User: The target is enoyl-CoA hydratase from an unclassified Chloroflexota bacterium; the sequence may be only one domain of it.
Target sequence: MNYPNQFRSGDKARFSKTITESDVSLFAGLVGDFHPKHINAVFGAQTAAGKRVAQHALMMGLVNAVLQNQLPGVAFELLRQQAEFLTPVCIGDTVTAIVEIVNWQPEKRLITLKTLVVNQDNVEILTGEAVMISQVPLQDKS
Starting binder sequence: GIEEAIEEFLEEIEDILELAEEGDVEEFEEAFKRLLKRVFGDDAEEVFEGLKSLVEDDEDLSLMMEFAKNIRSAAKNAPEYIYFILKNN

Predicted starting complex, target first:
Amino acid sequence: MNYPNQFRSGDKARFSKTITESDVSLFAGLVGDFHPKHINAVFGAQTAAGKRVAQHALMMGLVNAVLQNQLPGVAFELLRQQAEFLTPVCIGDTVTAIVEIVNWQPEKRLITLKTLVVNQDNVEILTGEAVMISQVPLQDKS
Amino acid sequence: GIEEAIEEFLEEIEDILELAEEGDVEEFEEAFKRLLKRVFGDDAEEVFEGLKSLVEDDEDLSLMMEFAKNIRSAAKNAPEYIYFILKNN
């Protein structure tokens, strides 16, 4: 489904999640990232964060779930994405992934969104940008 | 040392994977739970339950086998990190 007039600059969607030991450990085993900073409490206590931290890629996954499920949604495919990671996420933190339409070019089927993750204290975790392409042909109104 | 401990750990994982290939579901799951305990400590039960919740067929071990293979790969490629984990769980 393609709704060119429904995508306006500034339109937003978001999703919040509290990050648990189970989330981080399951992600570690699924992708093979077993760095002890993620999964071992003794190691985490010795780091600057003082506790275990979530994988950066897990934050990207939360962003991409918003992109794919909410805005712009299932009819779009990701072409490019970039992110800068500013603040680690500790186990127990509640994060909010936020996406916002910057530009929609229906003739090219391209949408650009800025992406953001913040924690419960509104500290920026991740900032970035995604470019996605519509998989649904545009209606020809000419 | 580290080398000997990791070699024994890797051999344990190979034995676990063999149980799955032989179709020994209950024995595999018991051994896999012990592996998870060594890697994840007190979080192991929640990890196992999480994995089981994703699988429709109780006899389909493929997801847990991939988990074990990923642990094996980490132990081969980053033995010092895995040794630290094994020593501190």
């Amino acid at each position: 489904m393609n709704y060119p007039n429904q995508f306006r600059s500034g339109d937003k969607a978001r999703f919040s999640k509290t990050i648990t030991e189970s989330d981080v450990s399951l992600f570690a085993g699924l992708v093979g990232d077993f760095h002890p900073k993620h999964i071992n409490a003794v190691f985490g206590a010795q780091t600057a964060a003082g506790k275990r931290v979530a994988q950066h890629a897990l934050m990207m996954g939360l962003v991409n779930a918003v992109l794919q499920n909410q805005l712009p949604g299932v009819a779009f495919e990701l072409l490019r994405q970039q992110a800068e990671f500013l603040t680690p996420v500790c186990i127990g933190d509640t994060v909010t992934a936020i996406v916002e339409i910057v530009n929609w070019q229906p003739e090219k089927r391209l949408i650009t969104l800025k992406t953001l993750v913040v924690n419960q204290d509104n500290v920026e975790i991740l900032t970035g940008e995604a470019v996605m392409i519509s998989q649904v042909p545009l209606q020809d109104k000419s | 040392g580290i080398e000997e401990a990791i070699e024994e750990f890797l051999e344990e994982i190979e034995d676990i994977l063999e149980l799955a290939e032989e179709g020994d579901v209950e024995e595999f799951e018991e051994a896999f739970k012990r592996l998870l305990k060594r890697v994840f400590g007190d979080d192991a039960e929640e990890v196992f339950e999480g994995l089981k919740s994703l699988v429709e067929d109780d006899e389909d071990l493929s997801l847990m086998m991939e988990f074990a293979k990923n642990i094996r790969s980490a132990a081969k490629n980053a033995p010092e990190y895995i040794y630290f984990i094994l020593k501190n769980n």
All structures here are computed, and each effect is inferred by comparing a structure prediction model's interface scores, not by measuring binding. The starting binder is the first baseline. What does F67L do to it?

Expert: Phe67 sits on the binder's helix 4 and packs against the target's Leu26, Gly29 and Leu30. With leucine there, predicted binding is essentially unchanged, so the baseline stays as it is. Leu67 keeps only Gly29, while the binder's Asp43 gains a hydrogen bond to target Ser25 and its Glu46 packs against Ser22. Those gains may offset what the smaller side chain gives up.

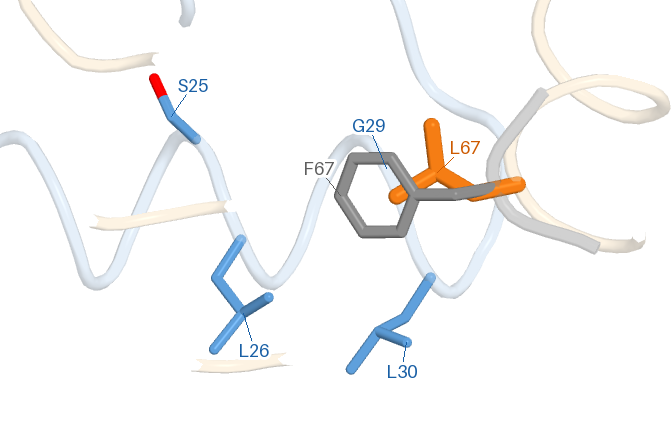
F67L in close-up, with the old side chain gray, the new one orange and target residues Ser25, Leu26, Gly29 and Leu30 blue. The close-ups each come from a single predicted structure, whose polar contacts are dashed; some don't hold up in repeat predictions, and the text doesn't count them.

User: What about V39Y together with F67V?

Expert: Val39, on helix 2, packs against target Phe34, and Phe67 covers Leu26, Gly29 and Leu30. This design scores far below the baseline in silico and is dropped. Neither new side chain is placed with confidence, so there are no contacts to compare. Valine is much smaller than phenylalanine and tyrosine bulkier than valine, so a poor fit at either site is possible, but the pair can't be separated.

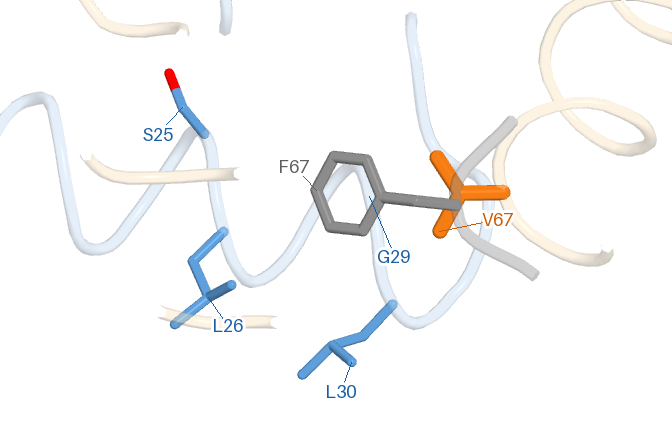
The F67V edit beside target residues Ser25, Leu26, Gly29 and Leu30.

User: And a milder change at that first position, V39I, paired with N88P?

Expert: Val39 touches target Phe34, and Asn88, near the end of helix 5, packs against target Val42. The pair underperforms the baseline in silico, so neither edit is kept. Ile39 still packs on Phe34, but Pro88 holds no steady contact with the target, and Phe67 loses Leu30. The lost contacts may explain the drop, though the design doesn't show which edit is responsible.

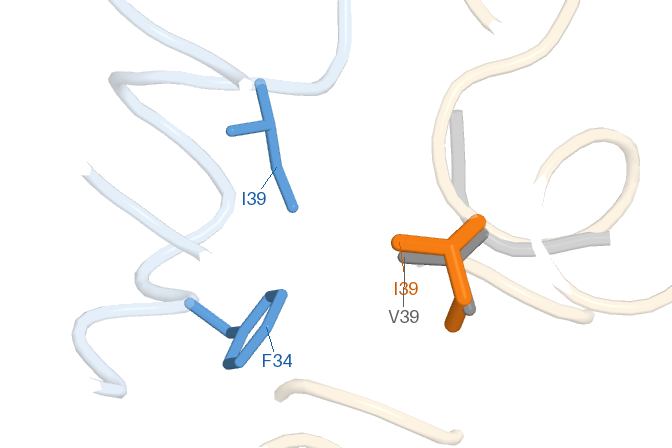
The V39I edit beside target residues Phe34 and Ile39.

User: Next, D43N with Y81D. What do the old residues do, and how does the design fare?

Expert: Asp43, on helix 3, packs against target Glu21 and forms a salt bridge with target Arg52. Tyr81, on helix 5, hydrogen-bonds to target His35 and packs on His35 and Pro36. With both edits, the modelled interface improves, and this design becomes the new baseline. Asn43 stays against Glu21 and swaps the salt bridge for hydrogen bonds to Ser22 and Ser25; Asp81 keeps only Pro36. Removing a negative charge from beside Glu21 may help, but the two edits came together, so neither can claim the gain yet.

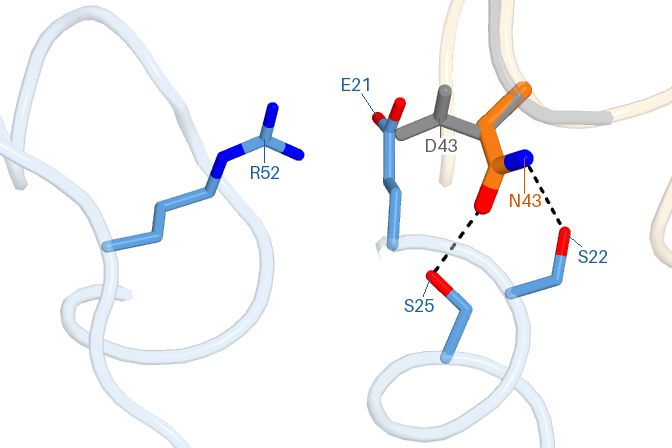
The D43N edit beside target residues Glu21, Ser22, Ser25 and Arg52.

User: On that new baseline, what happens with N43D plus F67Y?

Expert: Asn43 packs on Glu21 and hydrogen-bonds to Ser22 and Ser25, while Phe67 packs on Leu26 and Gly29. The design is predicted to bind more weakly, and the baseline stands. Asp43 recovers the salt bridge to Arg52 but loses both serine hydrogen bonds, and Glu46 loses its own to Ser22. Tyr67 hydrogen-bonds to the backbone of Ser25 and packs on Gly29 and Phe34. Either the returning charge or the added hydroxyl could be at fault.

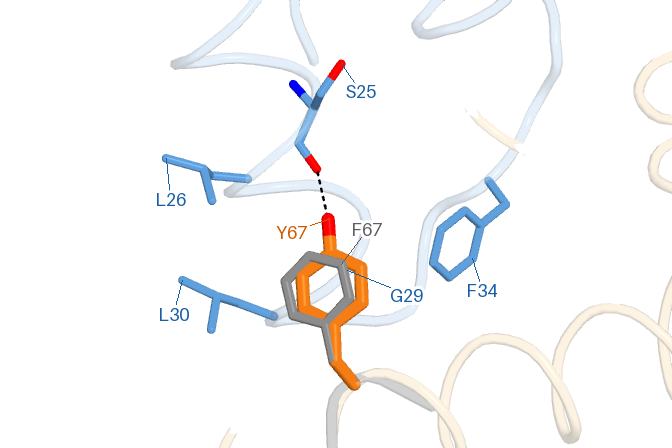
The F67Y edit beside target residues Ser25, Leu26, Gly29, Leu30 and Phe34.

User: Does D81S change anything?

Expert: Asp81 packs against target Pro36. Replacing it with serine scores below the baseline, so Asp81 stays. Ser81 still packs on Pro36, so the contacts don't explain the loss. The edit does remove a negative charge, which may matter here, but that is only a guess.

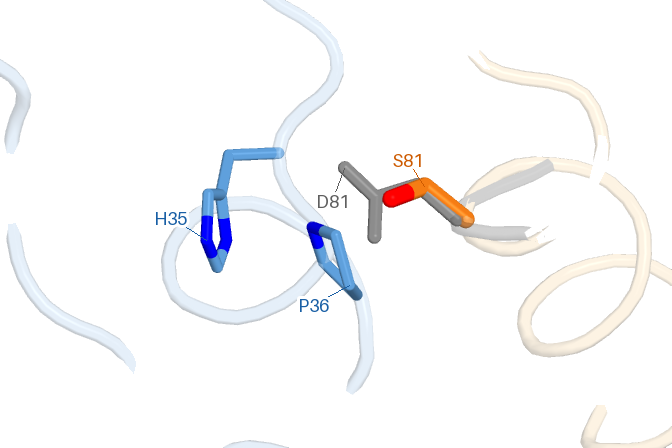
The D81S edit beside target residues His35 and Pro36.

User: What about L61I, elsewhere on helix 4?

Expert: Leu61 has no steady contact with the target. Predicted binding holds level with the baseline, and the edit is not carried forward. Ile61 doesn't reach the target either, although the backbone of the binder's Asn88 gains a hydrogen bond to target Asn40. Swapping one nonpolar side chain for another of equal size, away from the interface, would be expected to matter little.

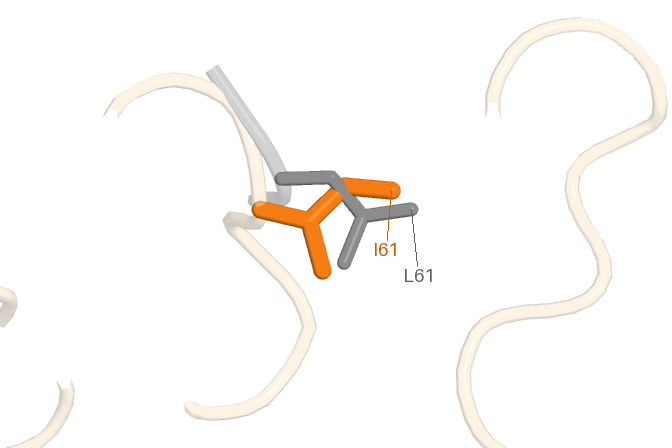
The L61I edit, with no target residue close enough to be drawn.

User: Then V47F on helix 3, which puts a bigger side chain near the target?

Expert: Val47 only grazes target Ser25 and Leu26. With phenylalanine, the modelled interface deteriorates sharply, and the baseline is kept. Phe47 packs more fully on those same two residues, and Asn89 gains a hydrogen bond to Asn40. However, Asn43 loses its hydrogen bonds to Ser22 and Ser25, and Glu46 loses its own to Ser22. The larger ring probably crowds this polar patch.

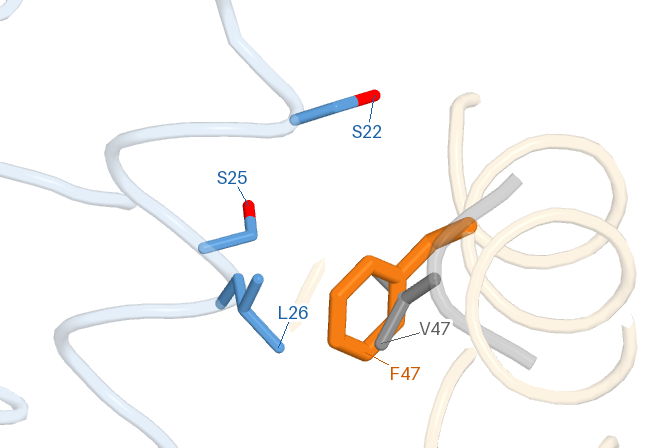
The V47F edit beside target residues Ser22, Ser25 and Leu26.

User: How about F84Y on helix 5?

Expert: Phe84 packs against target Asn40, Val42 and Phe43. The edit scores level with the baseline, which therefore keeps its phenylalanine. Tyr84 still packs on Asn40 and Phe43 but lets go of Val42. Keeping an aromatic ring of similar size probably preserves most of what this position provides.

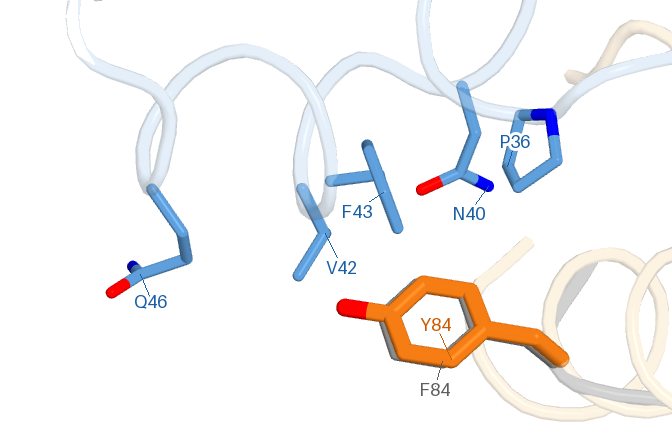
The F84Y edit beside target residues Pro36, Asn40, Val42, Phe43 and Gln46.

User: And E66I, right next to Phe67?

Expert: Glu66 makes no steady contact with the target. With isoleucine in its place, the design outperforms the baseline in silico and takes over as the new one. Ile66 makes light contact with target Gly29 and Leu30. A nonpolar side chain probably suits the neighborhood of Leu30 better than a charged one, though so slight a contact may not be the whole story.

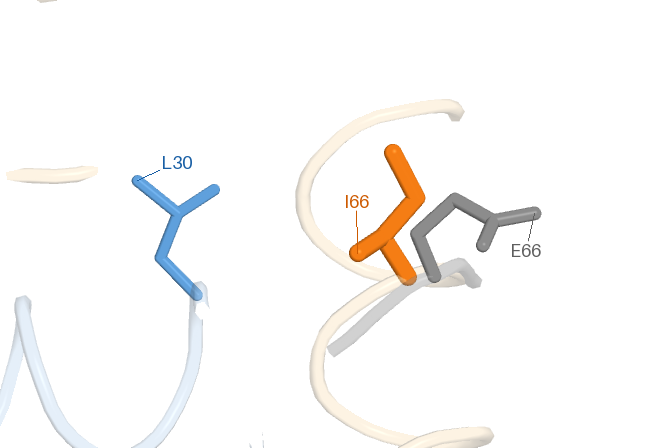
The E66I edit beside target residue Leu30.

User: With Ile66 now in the baseline, what do A74R and I85L do together?

Expert: Ala74, on helix 4, packs on target Phe34; Ile85, on helix 5, packs on Pro36 and Ile39. The pair is predicted to bind far more weakly and is rejected. Arg74 still packs on Phe34, and Leu85 keeps its contacts and adds Asn40. Elsewhere, Asn43 loses its hydrogen bond to Ser22, Asn88 leaves Val42, and Glu46 ends up close to target Glu21, which carries the same charge. Fitting a long, charged arginine where alanine was may disturb the surroundings, but the edits aren't separated.

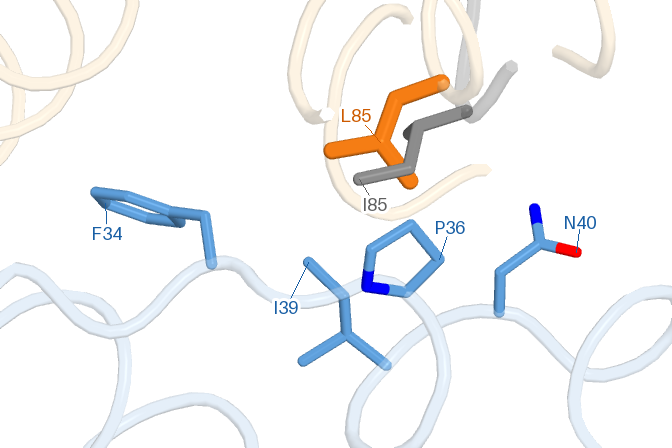
The I85L edit beside target residues Phe34, Pro36, Ile39 and Asn40.

User: What if F40N and F67Y are combined?

Expert: The binder's Phe40, on helix 2, packs on target Ser25, Phe34 and Ile39, and Phe67 covers Leu26, Gly29 and Leu30. This design falls below the baseline, which stays in place. The binder's new Asn40 makes a hydrogen bond to Ser25 but no longer packs on Phe34 or Ile39. Tyr67 hydrogen-bonds to the backbone of Ser25 and packs on Gly29 and Phe34. Less nonpolar contact is a plausible cause, with the blame still shared.

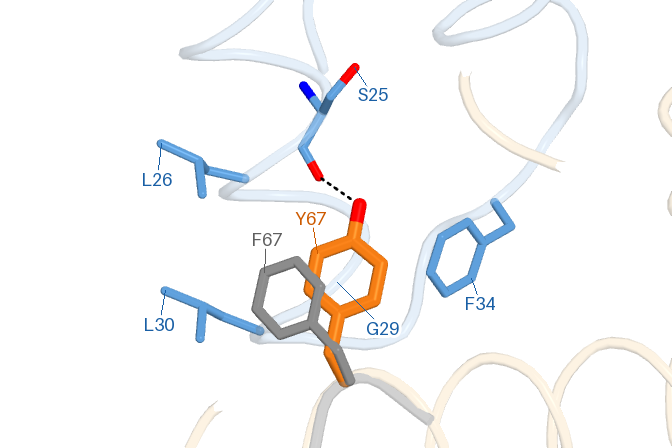
The F67Y edit, made alongside F40N, beside target residues Ser25, Leu26, Gly29, Leu30 and Phe34.

User: So what does F67Y do alone?

Expert: Phe67 starts from the same contacts with Leu26, Gly29 and Leu30. On its own, tyrosine reduces predicted binding, and Phe67 is retained. Tyr67 packs on Leu26, Gly29 and Phe34 and hydrogen-bonds to the backbone of Ser25, but loses Leu30. The extra hydrogen bond apparently doesn't repay the cost of a polar group at a mostly nonpolar site.

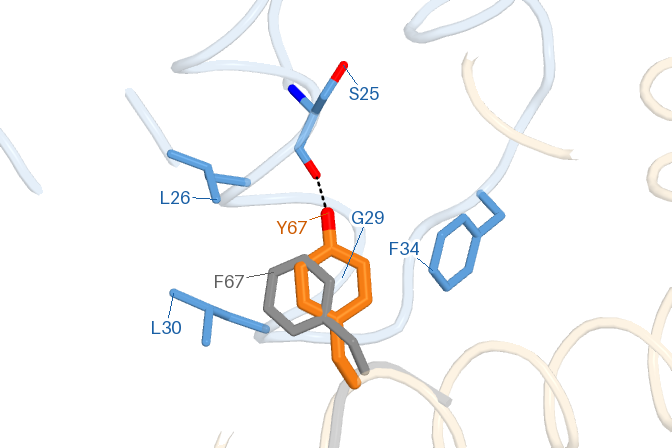
The F67Y edit alone, beside target residues Ser25, Leu26, Gly29, Leu30 and Phe34.

User: And F67L, now that the baseline has changed?

Expert: Phe67 still packs on Leu26, Gly29 and Leu30. This time leucine lands far below the baseline in silico and isn't kept. Leu67 holds only Gly29, as it does in the starting binder, where the same edit makes little difference. Here no new contacts appear elsewhere to make up for the smaller side chain, which may be why the loss shows.

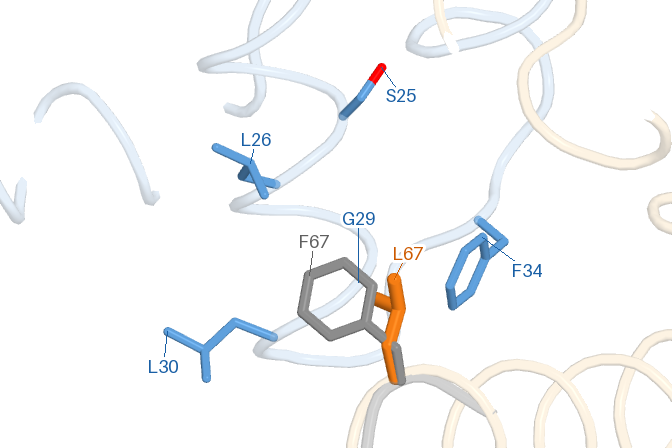
The F67L edit in the later baseline, beside target residues Ser25, Leu26, Gly29, Leu30 and Phe34.

User: What about N70M, one turn further along helix 4?

Expert: Asn70 hydrogen-bonds to the backbone of target Gly29 and Leu30 and packs on Gly32. Methionine makes the modelled interface much worse, so Asn70 remains. Met70 packs on Gly29 and Val31, but its nonpolar side chain can't replace those hydrogen bonds, which is the likely reason for the loss.

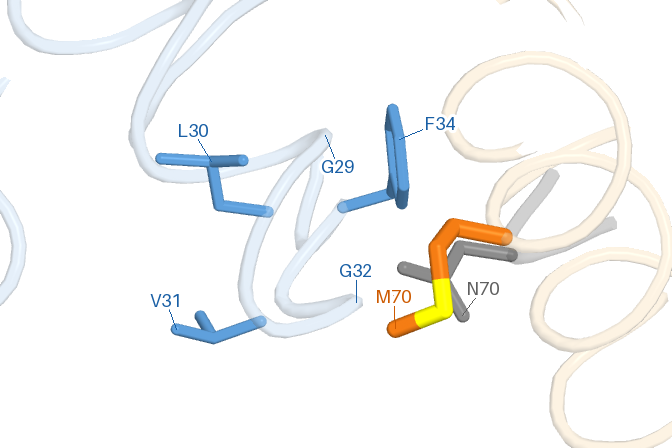
The N70M edit beside target residues Gly29, Leu30, Val31, Gly32 and Phe34.

User: Then E46K with A74P?

Expert: Glu46, on helix 3, hydrogen-bonds to target Ser22, and Ala74 packs on Phe34. Together the edits score far below the baseline, and both are discarded. Lys46 only brushes Ser22, and Pro74 has just a faint contact with Gly32 and Phe34. Proline tends to disrupt a helix, so it may be the heavier burden, but the pair leaves that open.

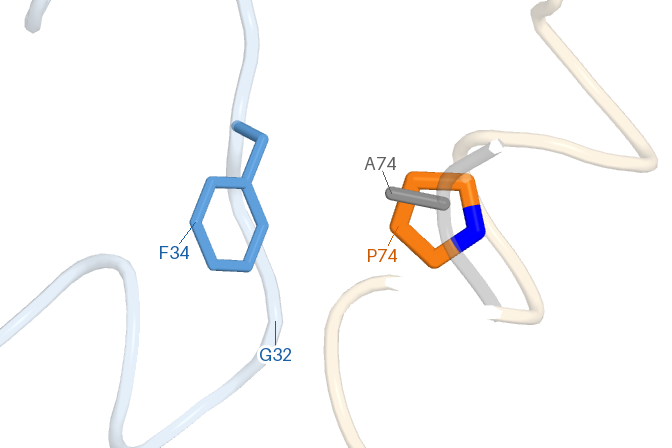
The A74P edit beside target residues Gly32 and Phe34.

User: Back at position 84, what about F84V?

Expert: Phe84 packs on Asn40, Val42 and Phe43. Valine leaves predicted binding about where it was, and the baseline doesn't change. Val84 keeps Phe43 and picks up Pro36, while the binder's Asn88 packs on target Asn40 and hydrogen-bonds to it. The side chain is smaller but still nonpolar, and Asn88 may cover part of the gap.

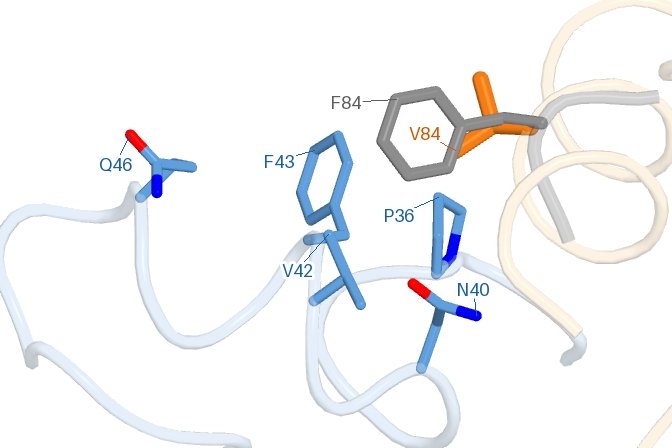
The F84V edit beside target residues Pro36, Asn40, Val42, Phe43 and Gln46.

User: And N43D by itself?

Expert: Asn43 packs on Glu21 and hydrogen-bonds to Ser22 and Ser25. Going back to aspartate underperforms the baseline, so asparagine stays. Asp43 regains the salt bridge to Arg52 but gives up both serine hydrogen bonds, and Glu46 loses its own to Ser22. A negative charge beside Glu21 probably costs more than Arg52 returns. This supports Asn43 in its own right, at least in this baseline.

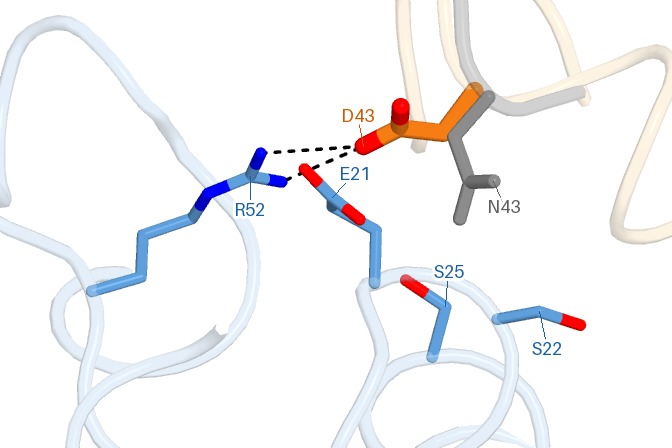
The N43D edit beside target residues Glu21, Ser22, Ser25 and Arg52.

User: Which design comes out best overall?

Expert: The baseline carrying D43N, Y81D and E66I. It scores far above the starting binder in silico, and its interface is modelled with confidence.
Final binder sequence: GIEEAIEEFLEEIEDILELAEEGDVEEFEEAFKRLLKRVFGDNAEEVFEGLKSLVEDDEDLSLMMIFAKNIRSAAKNAPEDIYFILKNN

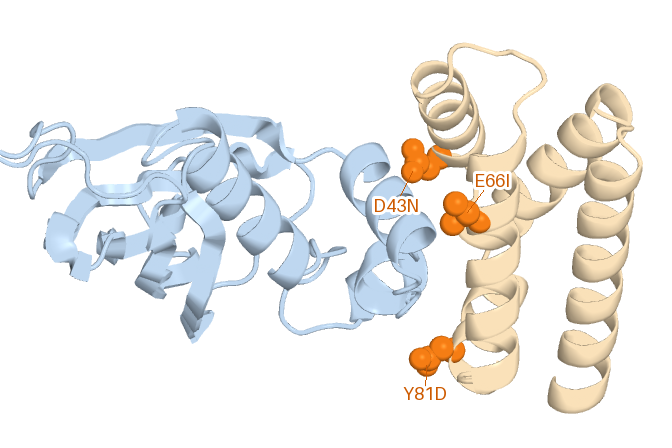
The whole final complex, with the target pale blue, the binder pale orange and the side chains that differ from the start as orange spheres.

User: What, then, does this target want from a binder?

Expert: The predictions favor a nonpolar core edged with well-placed polar groups. At position 67, they favor phenylalanine against Leu26, Gly29 and Leu30: tyrosine alone lowers the score, and leucine ranges from neutral to very costly depending on the baseline. Position 84 is more forgiving, since phenylalanine, tyrosine and valine score alike. At 66, nonpolar isoleucine is favored over glutamate.

Polar side chains matter where they meet polar partners. Position 70 wants asparagine, which bonds to the backbone of Gly29 and Leu30. Position 43 wants an uncharged hydrogen-bonding side chain facing Ser22 and Ser25, because aspartate sits poorly beside Glu21. At 81, aspartate scores above serine, for reasons the contacts don't show, and its merit against the original tyrosine is never isolated.

The advice is less certain where edits came in pairs. Keeping Phe40 against Phe34 and Ile39, small Ala74 against Phe34, and Glu46 near Ser22 looks prudent. Val39, Leu51, Ile71 and Ile85 add nonpolar contacts, but none is tested alone. The main things to avoid are extra bulk at 47, which comes with the loss of the nearby serine hydrogen bonds, and trading a hydrogen-bonding side chain for a merely greasy one at 70.